# Strand and helix contacts of a minibinder against dTDP-4-dehydrorhamnose 3,5-epimerase

One phenylalanine of the target, a dTDP-4-dehydrorhamnose 3,5-epimerase from the Bacteroidota/Chlorobiota group, meets the starting binder in two ways: its backbone pairs with a binder strand, and its ring lies against a binder helix. All structures and binding outcomes described here are computed predictions, and none is measured in an experiment.

Target sequence: MKEKPKIIEGGIFSDDRGTMRFVNDFRFDDIKRFYFIKHPDTSVVRAWQGHQFEKKYFYPISGSFVVAWVKIDDFENPSKDLIPEYHILSAENSEIISVPKGYANGLKALEANSELMIFSDMNLKDSDNEKKHFPSGWWLDWDEILEHK

Starting 64-residue minibinder: DDDDDDVIEVDLTVEKDEETGKIYLTIFFLGFSITLVADDYAEVLRKIERFARLARAYAKEKRR

Predicted structure:
């Protein structure tokens, strides 16, 4: 029926001048905004950001993050038993997570001073008009992810 | 909101000239715009990453 989240894989090339990260399959055809977030420590959770009509793409700049997503059944009154999925993004692996519209996402740094870049197919004004926030304690126990690692 | 101190938002357009293959990246930041030229989307991503580092430094200086 609908698009599913996916990993757009890239690579890392190194030579005598340094290291270059790339994600050659990522296209900018519909991208209208980017923003970037720096988490000073691993205690900060930024969840859940619900985007009914907005697509988001997550790209690590430094450090590492857990990036989680959950498909929302009803944006006005979501079920509390939805099952999220997640992926660990690290700047040591050049890749982009694509999260389609109709999902909520959440973020937690796994290292101090981690930085994440986010791309969107909506400008800021349109995004602000439709986004919804749900409590971070829904669907995922953010503290248990650290225990498994 | 305290979360906004670590978040910087940037609007952009990315337009590809189908005849030349050149890509025009226009970045809108703090009331200004700049247009950059790239040969492919990989270069666009690298230019955006470089801009983001500069934008964070500028935004922190202005807020202080």
């Amino acid at each position: 029926m609908k698009e599913k989240p996916k990993i757009i894989e890239g690579g890392i090339f190194s030579d005598d001048r340094g290291t270059m990260r790339f994600v050659n399959d990522f296209r900018f055809d519909d991208i209208k905004r980017f923003y970037f977030i720096k988490h000073p420590d691993t205690s900060v959770v930024r969840a859940w950001q619900g985007h009914q009509f907005e697509k988001k793409y997550f790209y690590p700049i430094s450090g590492s993050f857990v990036v989680a997503w959950v498909k929302i059944d009803d944006f006005e009154n979501p079920s509390k038993d939805l099952i999220p999925e997640y992926h660990i993004l690290s700047a040591e692996n050049s890749e982009i997570i694509s999260v389609p519209k109709g999902y909520a996402n959440g973020l937690k740094a796994l290292e101090a001073n981690s930085e994440l870049m986010i791309f969107s197919d909506m400008n800021l004004k349109d995004s602000d008009n439709e986004k919804k926030h749900f409590p971070s304690g829904w669907w995922l126990d953010w503290d248990e992810i650290l225990e498994h690692k | 909101d305290d979360d906004d101190d670590d978040v910087i938002e940037v609007d952009l357009t990315v337009e590809k000239d189908e005849e030349t293959g050149k890509i025009y990246l226009t970045i809108f930041f703090l009331g200004f715009s700049i247009t950059l030229v790239a040969d492919d989307y990989a270069e666009v991503l690298r230019k955006i990453e470089r801009f983001a580092r500069l934008a964070r430094a500028y935004a922190k200086e202005k807020r202080r």

That residue, target Phe34, forms an aromatic patch with Phe28 and Phe36. The binder's first strand runs alongside target residues Lys32 to Ile37, while its helix covers the patch. Each design is made from the reference, meaning the best design so far, and is compared with it.

## R53H

R53H leaves predicted binding essentially unchanged. Arg53, on the binder's helix, lies close to the like charge of target Arg21, whereas histidine makes no persistent target contact. Any repulsion between the arginines therefore seems to cost little. The starting design remains the reference.

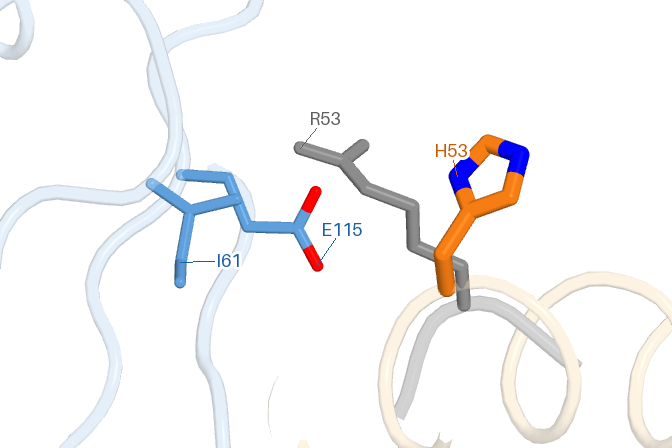
R53H near target Ile61 and Glu115, with the old side chain in gray, the new one in orange and target residues in blue. Here and below, any dashes link polar atoms that lie close in one sampled model; some don't hold up in repeat predictions, and the text doesn't count them.

## E9A and A52V

Together, E9A and A52V bring a large predicted loss. On the binder's strand, Ala9 still touches target Leu124 but gives up the salt bridge to Arg33 and the contact with Tyr35. On the helix, Val52 reaches target Phe34 as well as Phe36. Lost strand contacts or a crowded helix could be responsible, and a new salt bridge from binder Asp4 to target Arg46 does not compensate.

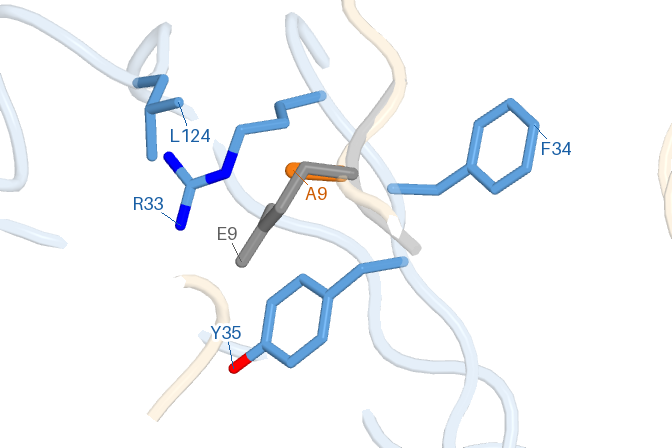
E9A with target Arg33, Phe34, Tyr35 and Leu124.

## L12F and E43D

L12F with E43D is predicted to impair binding severely. Binder Leu12 lies against target residues Ile31 to Phe34 and shares a backbone hydrogen bond with Lys32. Phenylalanine extends to target Phe28 but loses that bond, suggesting that the ring displaces the strand. Binder position 43 makes no lasting target contact in either form, although aspartate generally suits a helix less well.

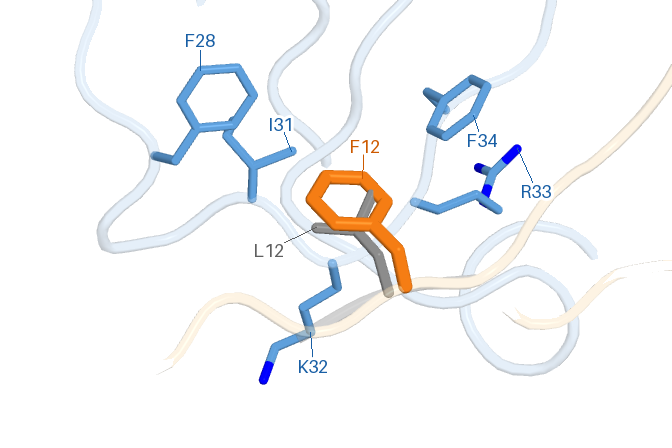
L12F with target Phe28 and Ile31 to Phe34.

## E9D and L12F

For E9D with L12F, the predicted effect is strongly negative. The binder cannot be placed reliably, so its new contacts are unknown. The shorter aspartate may struggle to reach target Arg33, and phenylalanine may again disturb pairing at target Lys32, but the two effects cannot be separated.

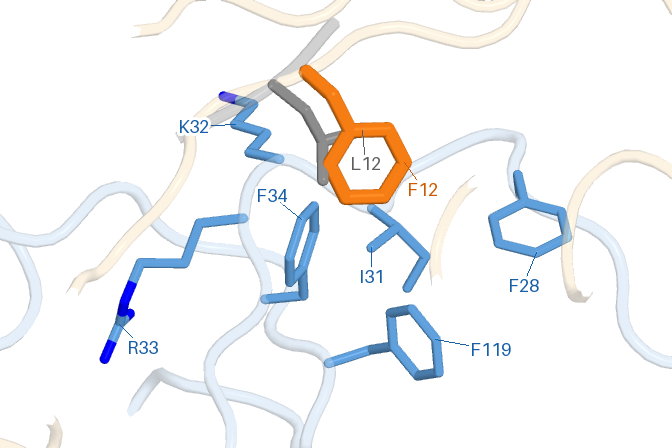
L12F among target Phe28, Lys32, Phe34 and Phe119.

## E9R and L12V

A large predicted loss follows from E9R and L12V. No dependable binding arrangement emerges. Arginine puts a positive charge where binder Glu9 pairs with target Arg33, making repulsion plausible, while valine offers less hydrophobic surface to target Phe34.

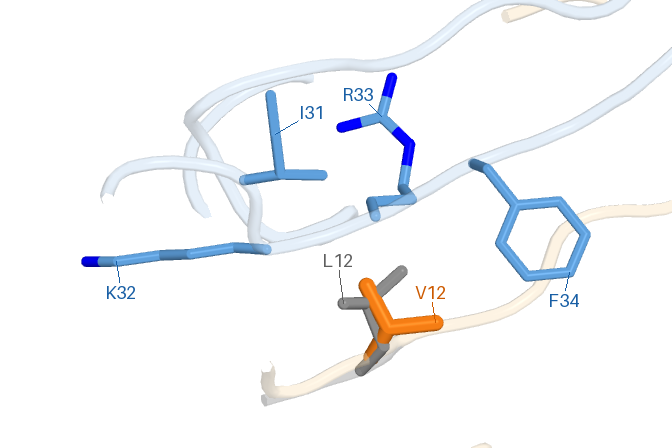
L12V beside target Ile31, Lys32, Arg33 and Phe34.

## Y41F and L45F

The helix mutations Y41F and L45F are predicted to impair binding. Binder Phe41 stays against target Arg27 and Phe28 but lacks the hydroxyl to hydrogen-bond with Asp29. Binder Phe45 keeps leucine's contacts with target Val23, Phe28, Tyr59 and Phe119 and adds Phe22 and Ile96. Meanwhile, binder Glu49 loses its salt bridge to target Arg21, perhaps because the larger side chain shifts the helix.

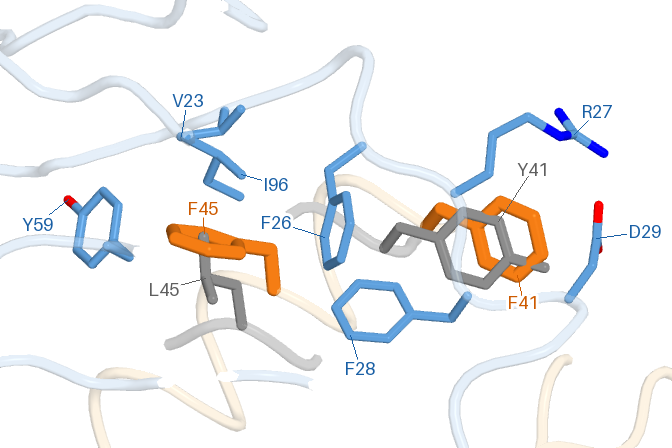
Y41F and L45F with target Val23, Arg27, Phe28, Asp29, Tyr59 and Ile96.

## L12V and R53Y

Combining L12V with R53Y has a negative predicted effect. Binder Val12 retains leucine's partners and backbone hydrogen bond, and Tyr53 finds no stable partner on the target. These local contacts do not explain the result, although the backbone bond between binder Ile8 and target Phe36 disappears, which may signal looser strand pairing.

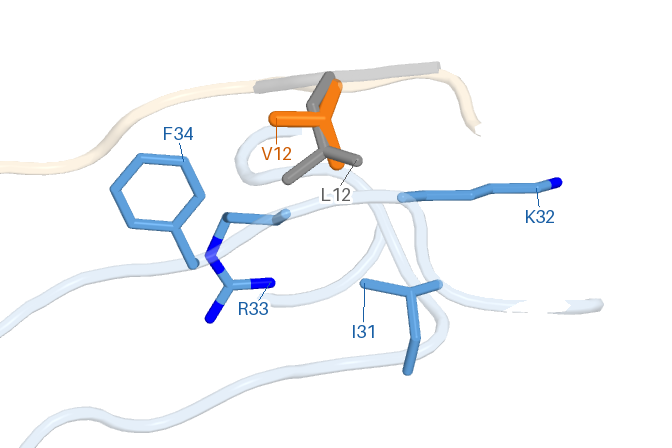
L12V against target residues Ile31 to Phe34.

## Y41L

Y41L alone produces a large predicted loss. Binder Tyr41 rests on target Arg27 and Phe28 and hydrogen-bonds to Asp29; with leucine, the binder's placement becomes uncertain. Hydrophobicity appears insufficient here, and a flat ring, a polar group or both probably matter.

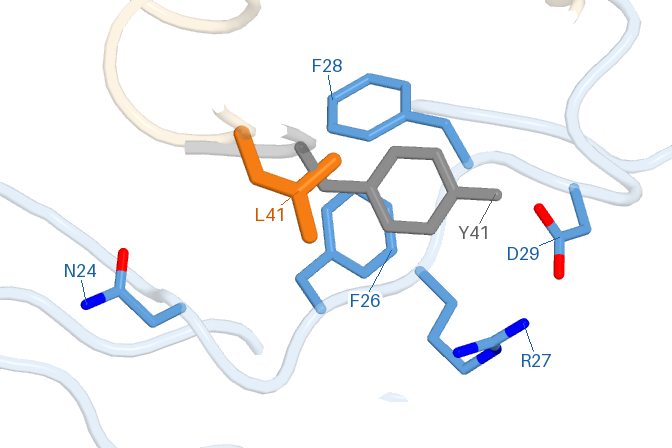
Y41L near target Asn24, Phe26, Arg27, Phe28 and Asp29.

## K60D

K60D is predicted to improve binding, and this design becomes the reference. Lys60, late in the binder's helix, has no consistent target contact, whereas aspartate forms a salt bridge with target Lys38. Binder Arg56 now also lies against target Lys38 and Glu115, and binder Arg53 hydrogen-bonds to the backbone of target Ile61. The complementary charge plausibly draws this end of the helix onto the target.

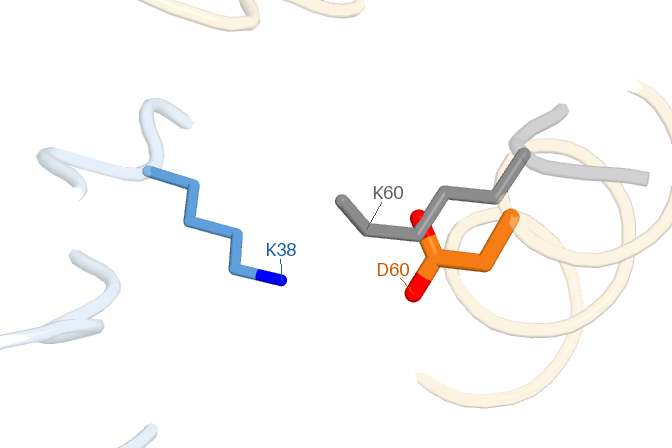
K60D and target Lys38, with the old binder laid onto the new pose.

## A42M and V44K

Adding A42M and V44K has a strongly negative predicted effect. In the reference, binder Ala42 only grazes target Asn24, and binder Val44 sits against target Phe28. The new design has no reliable placement. Burying a lysine at the aromatic patch is a likely cost, though methionine's bulk may contribute.

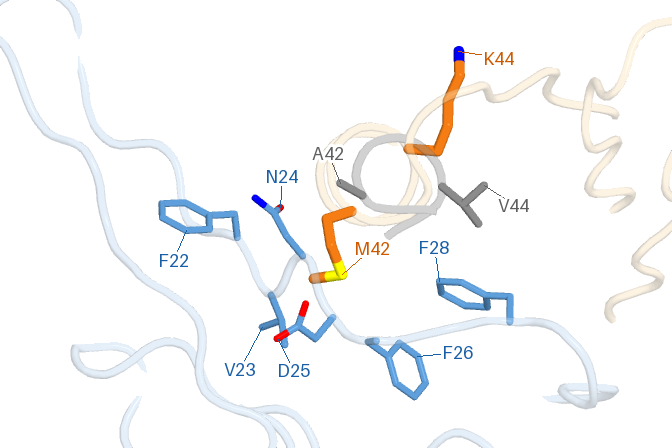
A42M and V44K laid onto the earlier design's pose, near target Val23, Asn24 and Phe28.

## L45F and I48M

L45F and I48M give a steep predicted loss. Binder Phe45 again adds target Phe22 and Ile96, while binder Met48 keeps target Phe28, Phe34 and Phe119 but loses Met117. The hydrogen bond from binder Glu49 to target Tyr59 also disappears. Both designs containing L45F thus lose a polar contact one helix turn away, which hints at crowding, although neither isolates the mutation.

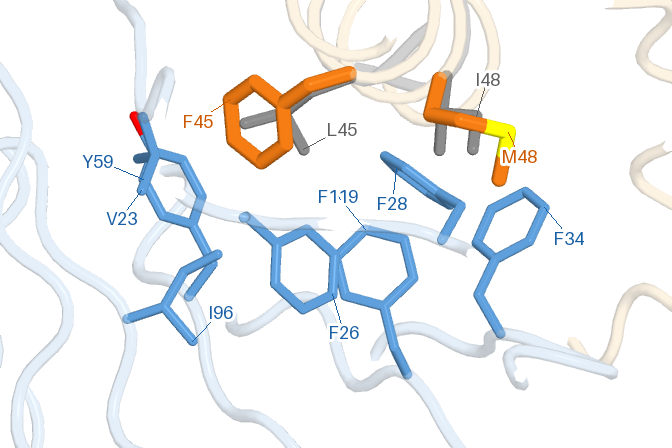
L45F and I48M with target Val23, Phe28, Phe34, Tyr59, Ile96 and Phe119.

## D6N and L12I

D6N and L12I yield a predicted gain, and both join K60D in the reference. In the binder's opening loop, Asn6 keeps the backbone hydrogen bond to target Lys38 and now also rests against it. Binder Ile12 preserves pairing with target Lys32 and contact with Phe34, but no longer touches Arg33. Next to it, binder Asp11 gains contact with target Asn123 and a hydrogen bond to the Leu124 backbone. Isoleucine's preference for strands may help, but either mutation could account for the gain.

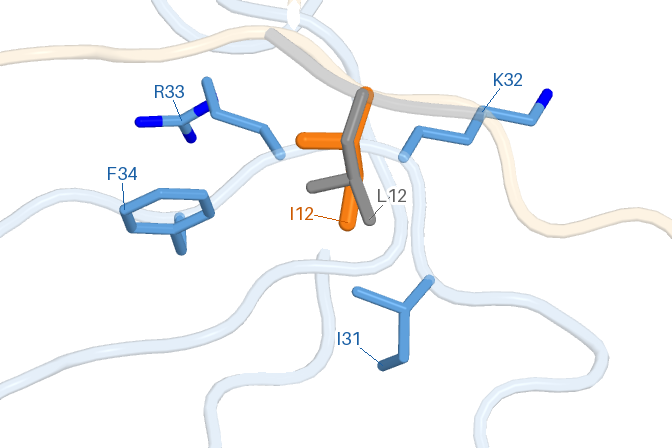
L12I with target Ile31, Lys32, Arg33 and Phe34.

## I8V

The predicted effect of I8V is negative. Valine on the binder's strand keeps both the backbone hydrogen bond and the packing with target Phe36, and binder Glu49 gains contact with target Ile61. The contacts offer no clear cause, though a side chain one carbon smaller may cover the aromatic ring less completely.

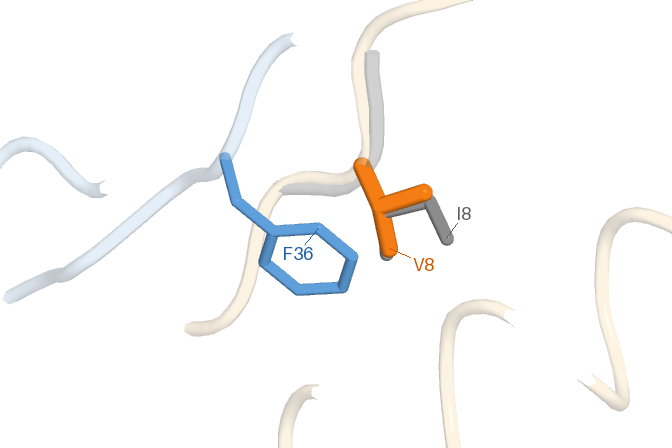
I8V beside target Phe36.

## L45A and A55V

With L45A and A55V, predicted binding is greatly impaired. The binder no longer adopts a well-defined position. Alanine presumably leaves a cavity where binder Leu45 meets target Val23, Phe28, Tyr59 and Phe119. Valine also adds branching where binder Ala55 just brushes target Phe36, so it may share responsibility.

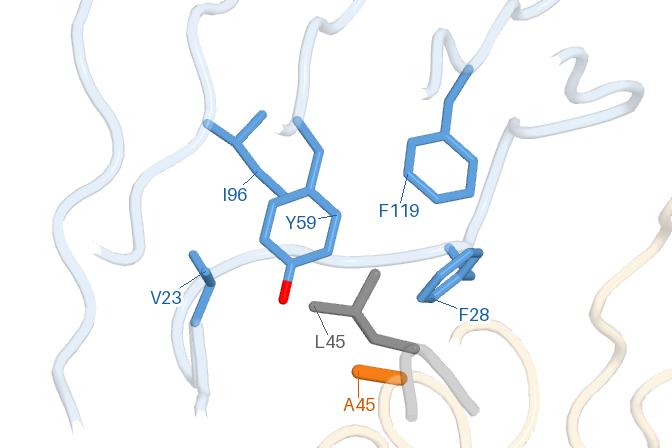
L45A laid onto the earlier design's pose, among target Val23, Phe28, Tyr59, Ile96 and Phe119.

## F51Y and A52M

F51Y paired with A52M leads to a predicted loss. Binder Phe51 lies against target Phe34, a contact that tyrosine scarcely maintains. Binder Met52 extends beyond target Phe36 to Ile61 and Met117, while binder Glu49 gains contact with target Ile61 and loses its hydrogen bond to Tyr59. Either a hydroxyl in hydrophobic surroundings or extra bulk beneath the helix could be the cause.

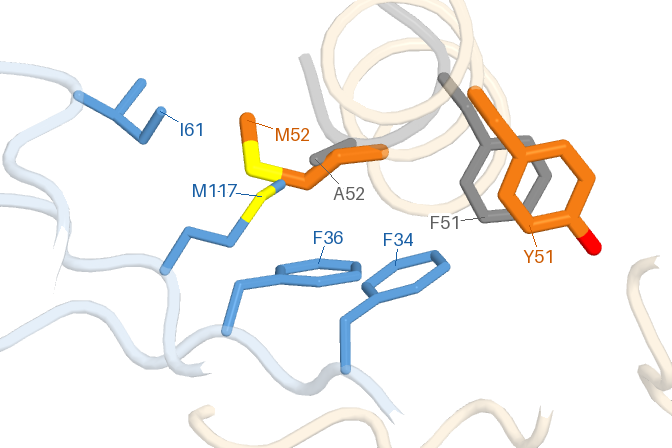
F51Y and A52M with target Phe34, Phe36, Ile61 and Met117.

## Y41H and I48A

Y41H and I48A have a positive predicted effect, and both are carried into the reference. Binder His41 keeps a ring against target Arg27 and Phe28, exchanging tyrosine's hydrogen bond to Asp29 for bonds to Arg27 and the Phe28 backbone. Binder Ala48 retains only target Phe34, giving up Phe28, Met117 and Phe119.

Elsewhere, binder Ile12 gains target Phe28 and Ile31, and binder Glu9 settles against target Arg33, although binder Arg56 loses its packing with target Phe36. The smaller alanine may let the strand close in while histidine anchors the helix, but their separate contributions are unknown.

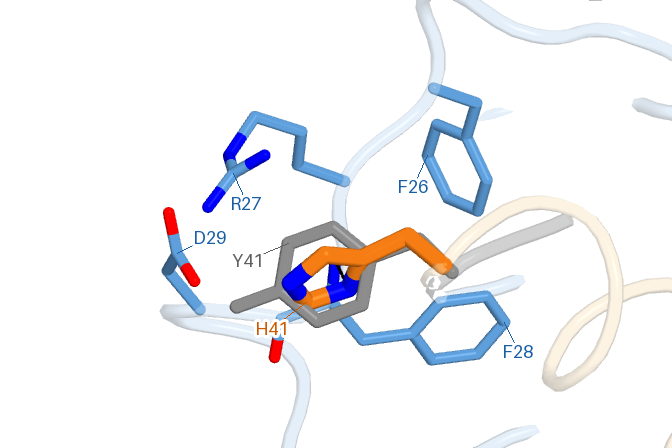
Y41H with target Phe26, Arg27, Phe28 and Asp29.

## I34F

I34F makes no appreciable difference to predicted binding and is not retained. This position on the binder's third strand has no sustained target contact with either side chain. Packing between binder Glu9 and target Arg33, and between binder Ile27 and target Phe34, is lost at little apparent cost.

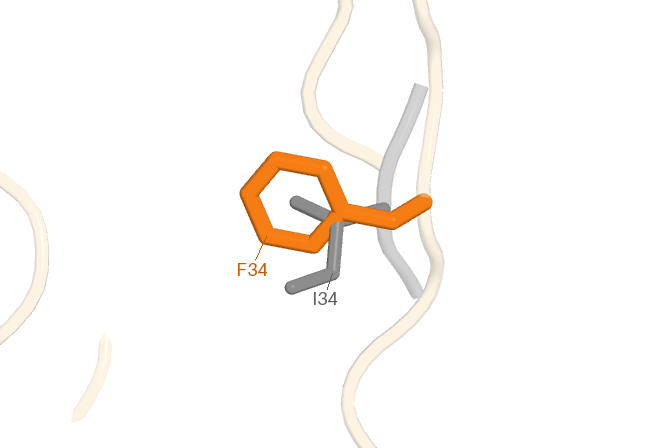
I34F on the binder, with no target residue close enough to be drawn.

## E9N

The predicted effect of E9N is roughly neutral, so the reference keeps glutamate. Binder Asn9 replaces the salt bridge to target Arg33 with a hydrogen bond and still touches Tyr35 and Leu124. A suitable polar partner for the arginine appears sufficient in this background, even without a negative charge.

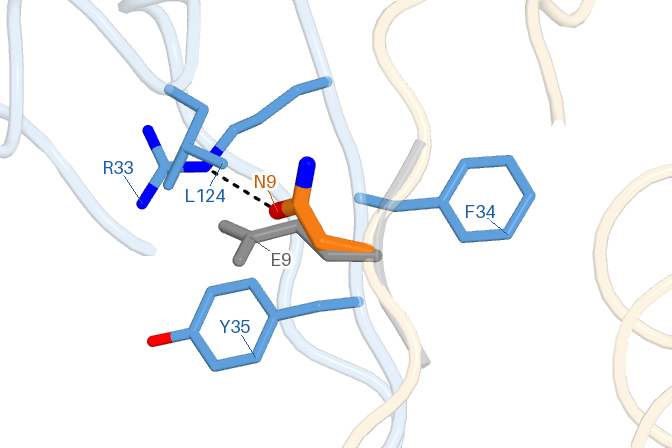
E9N with target Arg33, Phe34, Tyr35 and Leu124.

## The final design and the target's preferences

The best design carries D6N, L12I, Y41H, I48A and K60D. It shows a large predicted gain over the start, and its interface is modelled with confidence.

Final sequence: DDDDDNVIEVDITVEKDEETGKIYLTIFFLGFSITLVADDHAEVLRKAERFARLARAYADEKRR

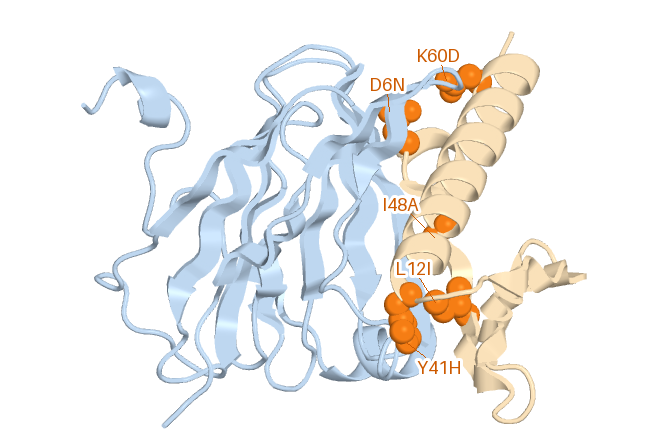
The final complex, with the target in pale blue, the binder in pale orange and side chains that differ from the start as orange spheres.

The predictions favor a binder whose backbone at positions 6, 8, 10 and 12 pairs with target Lys38, Phe36, Phe34 and Lys32. Binder Ile8, Val10 and Ile12 supply aliphatic cover for the aromatic patch, while glutamate or asparagine at position 9 engages target Arg33.

On the binder's helix, they favor a hydrogen-bonding ring at position 41 beside target Arg27 and Phe28, valine at 44, leucine in the hydrophobic pocket at 45, and phenylalanine at 51 against target Phe34. The best design has small alanines at 48, 52 and 55. Complementary charges border this core, pairing binder Glu49, Arg56 and Asp60 with target Arg21, Glu115 and Lys38, respectively; only the last pairing is tested directly.

Single mutations argue against leucine at binder position 41 and valine at 8. With less certainty, because the evidence comes from paired mutations, the predictions also disfavor alanine, aspartate or arginine at 9, phenylalanine or valine at 12, lysine at 44, a much larger or smaller residue at 45, and added bulk at 52. Touching more of this target is not enough for a predicted gain when strand pairing or nearby polar contacts are lost in exchange.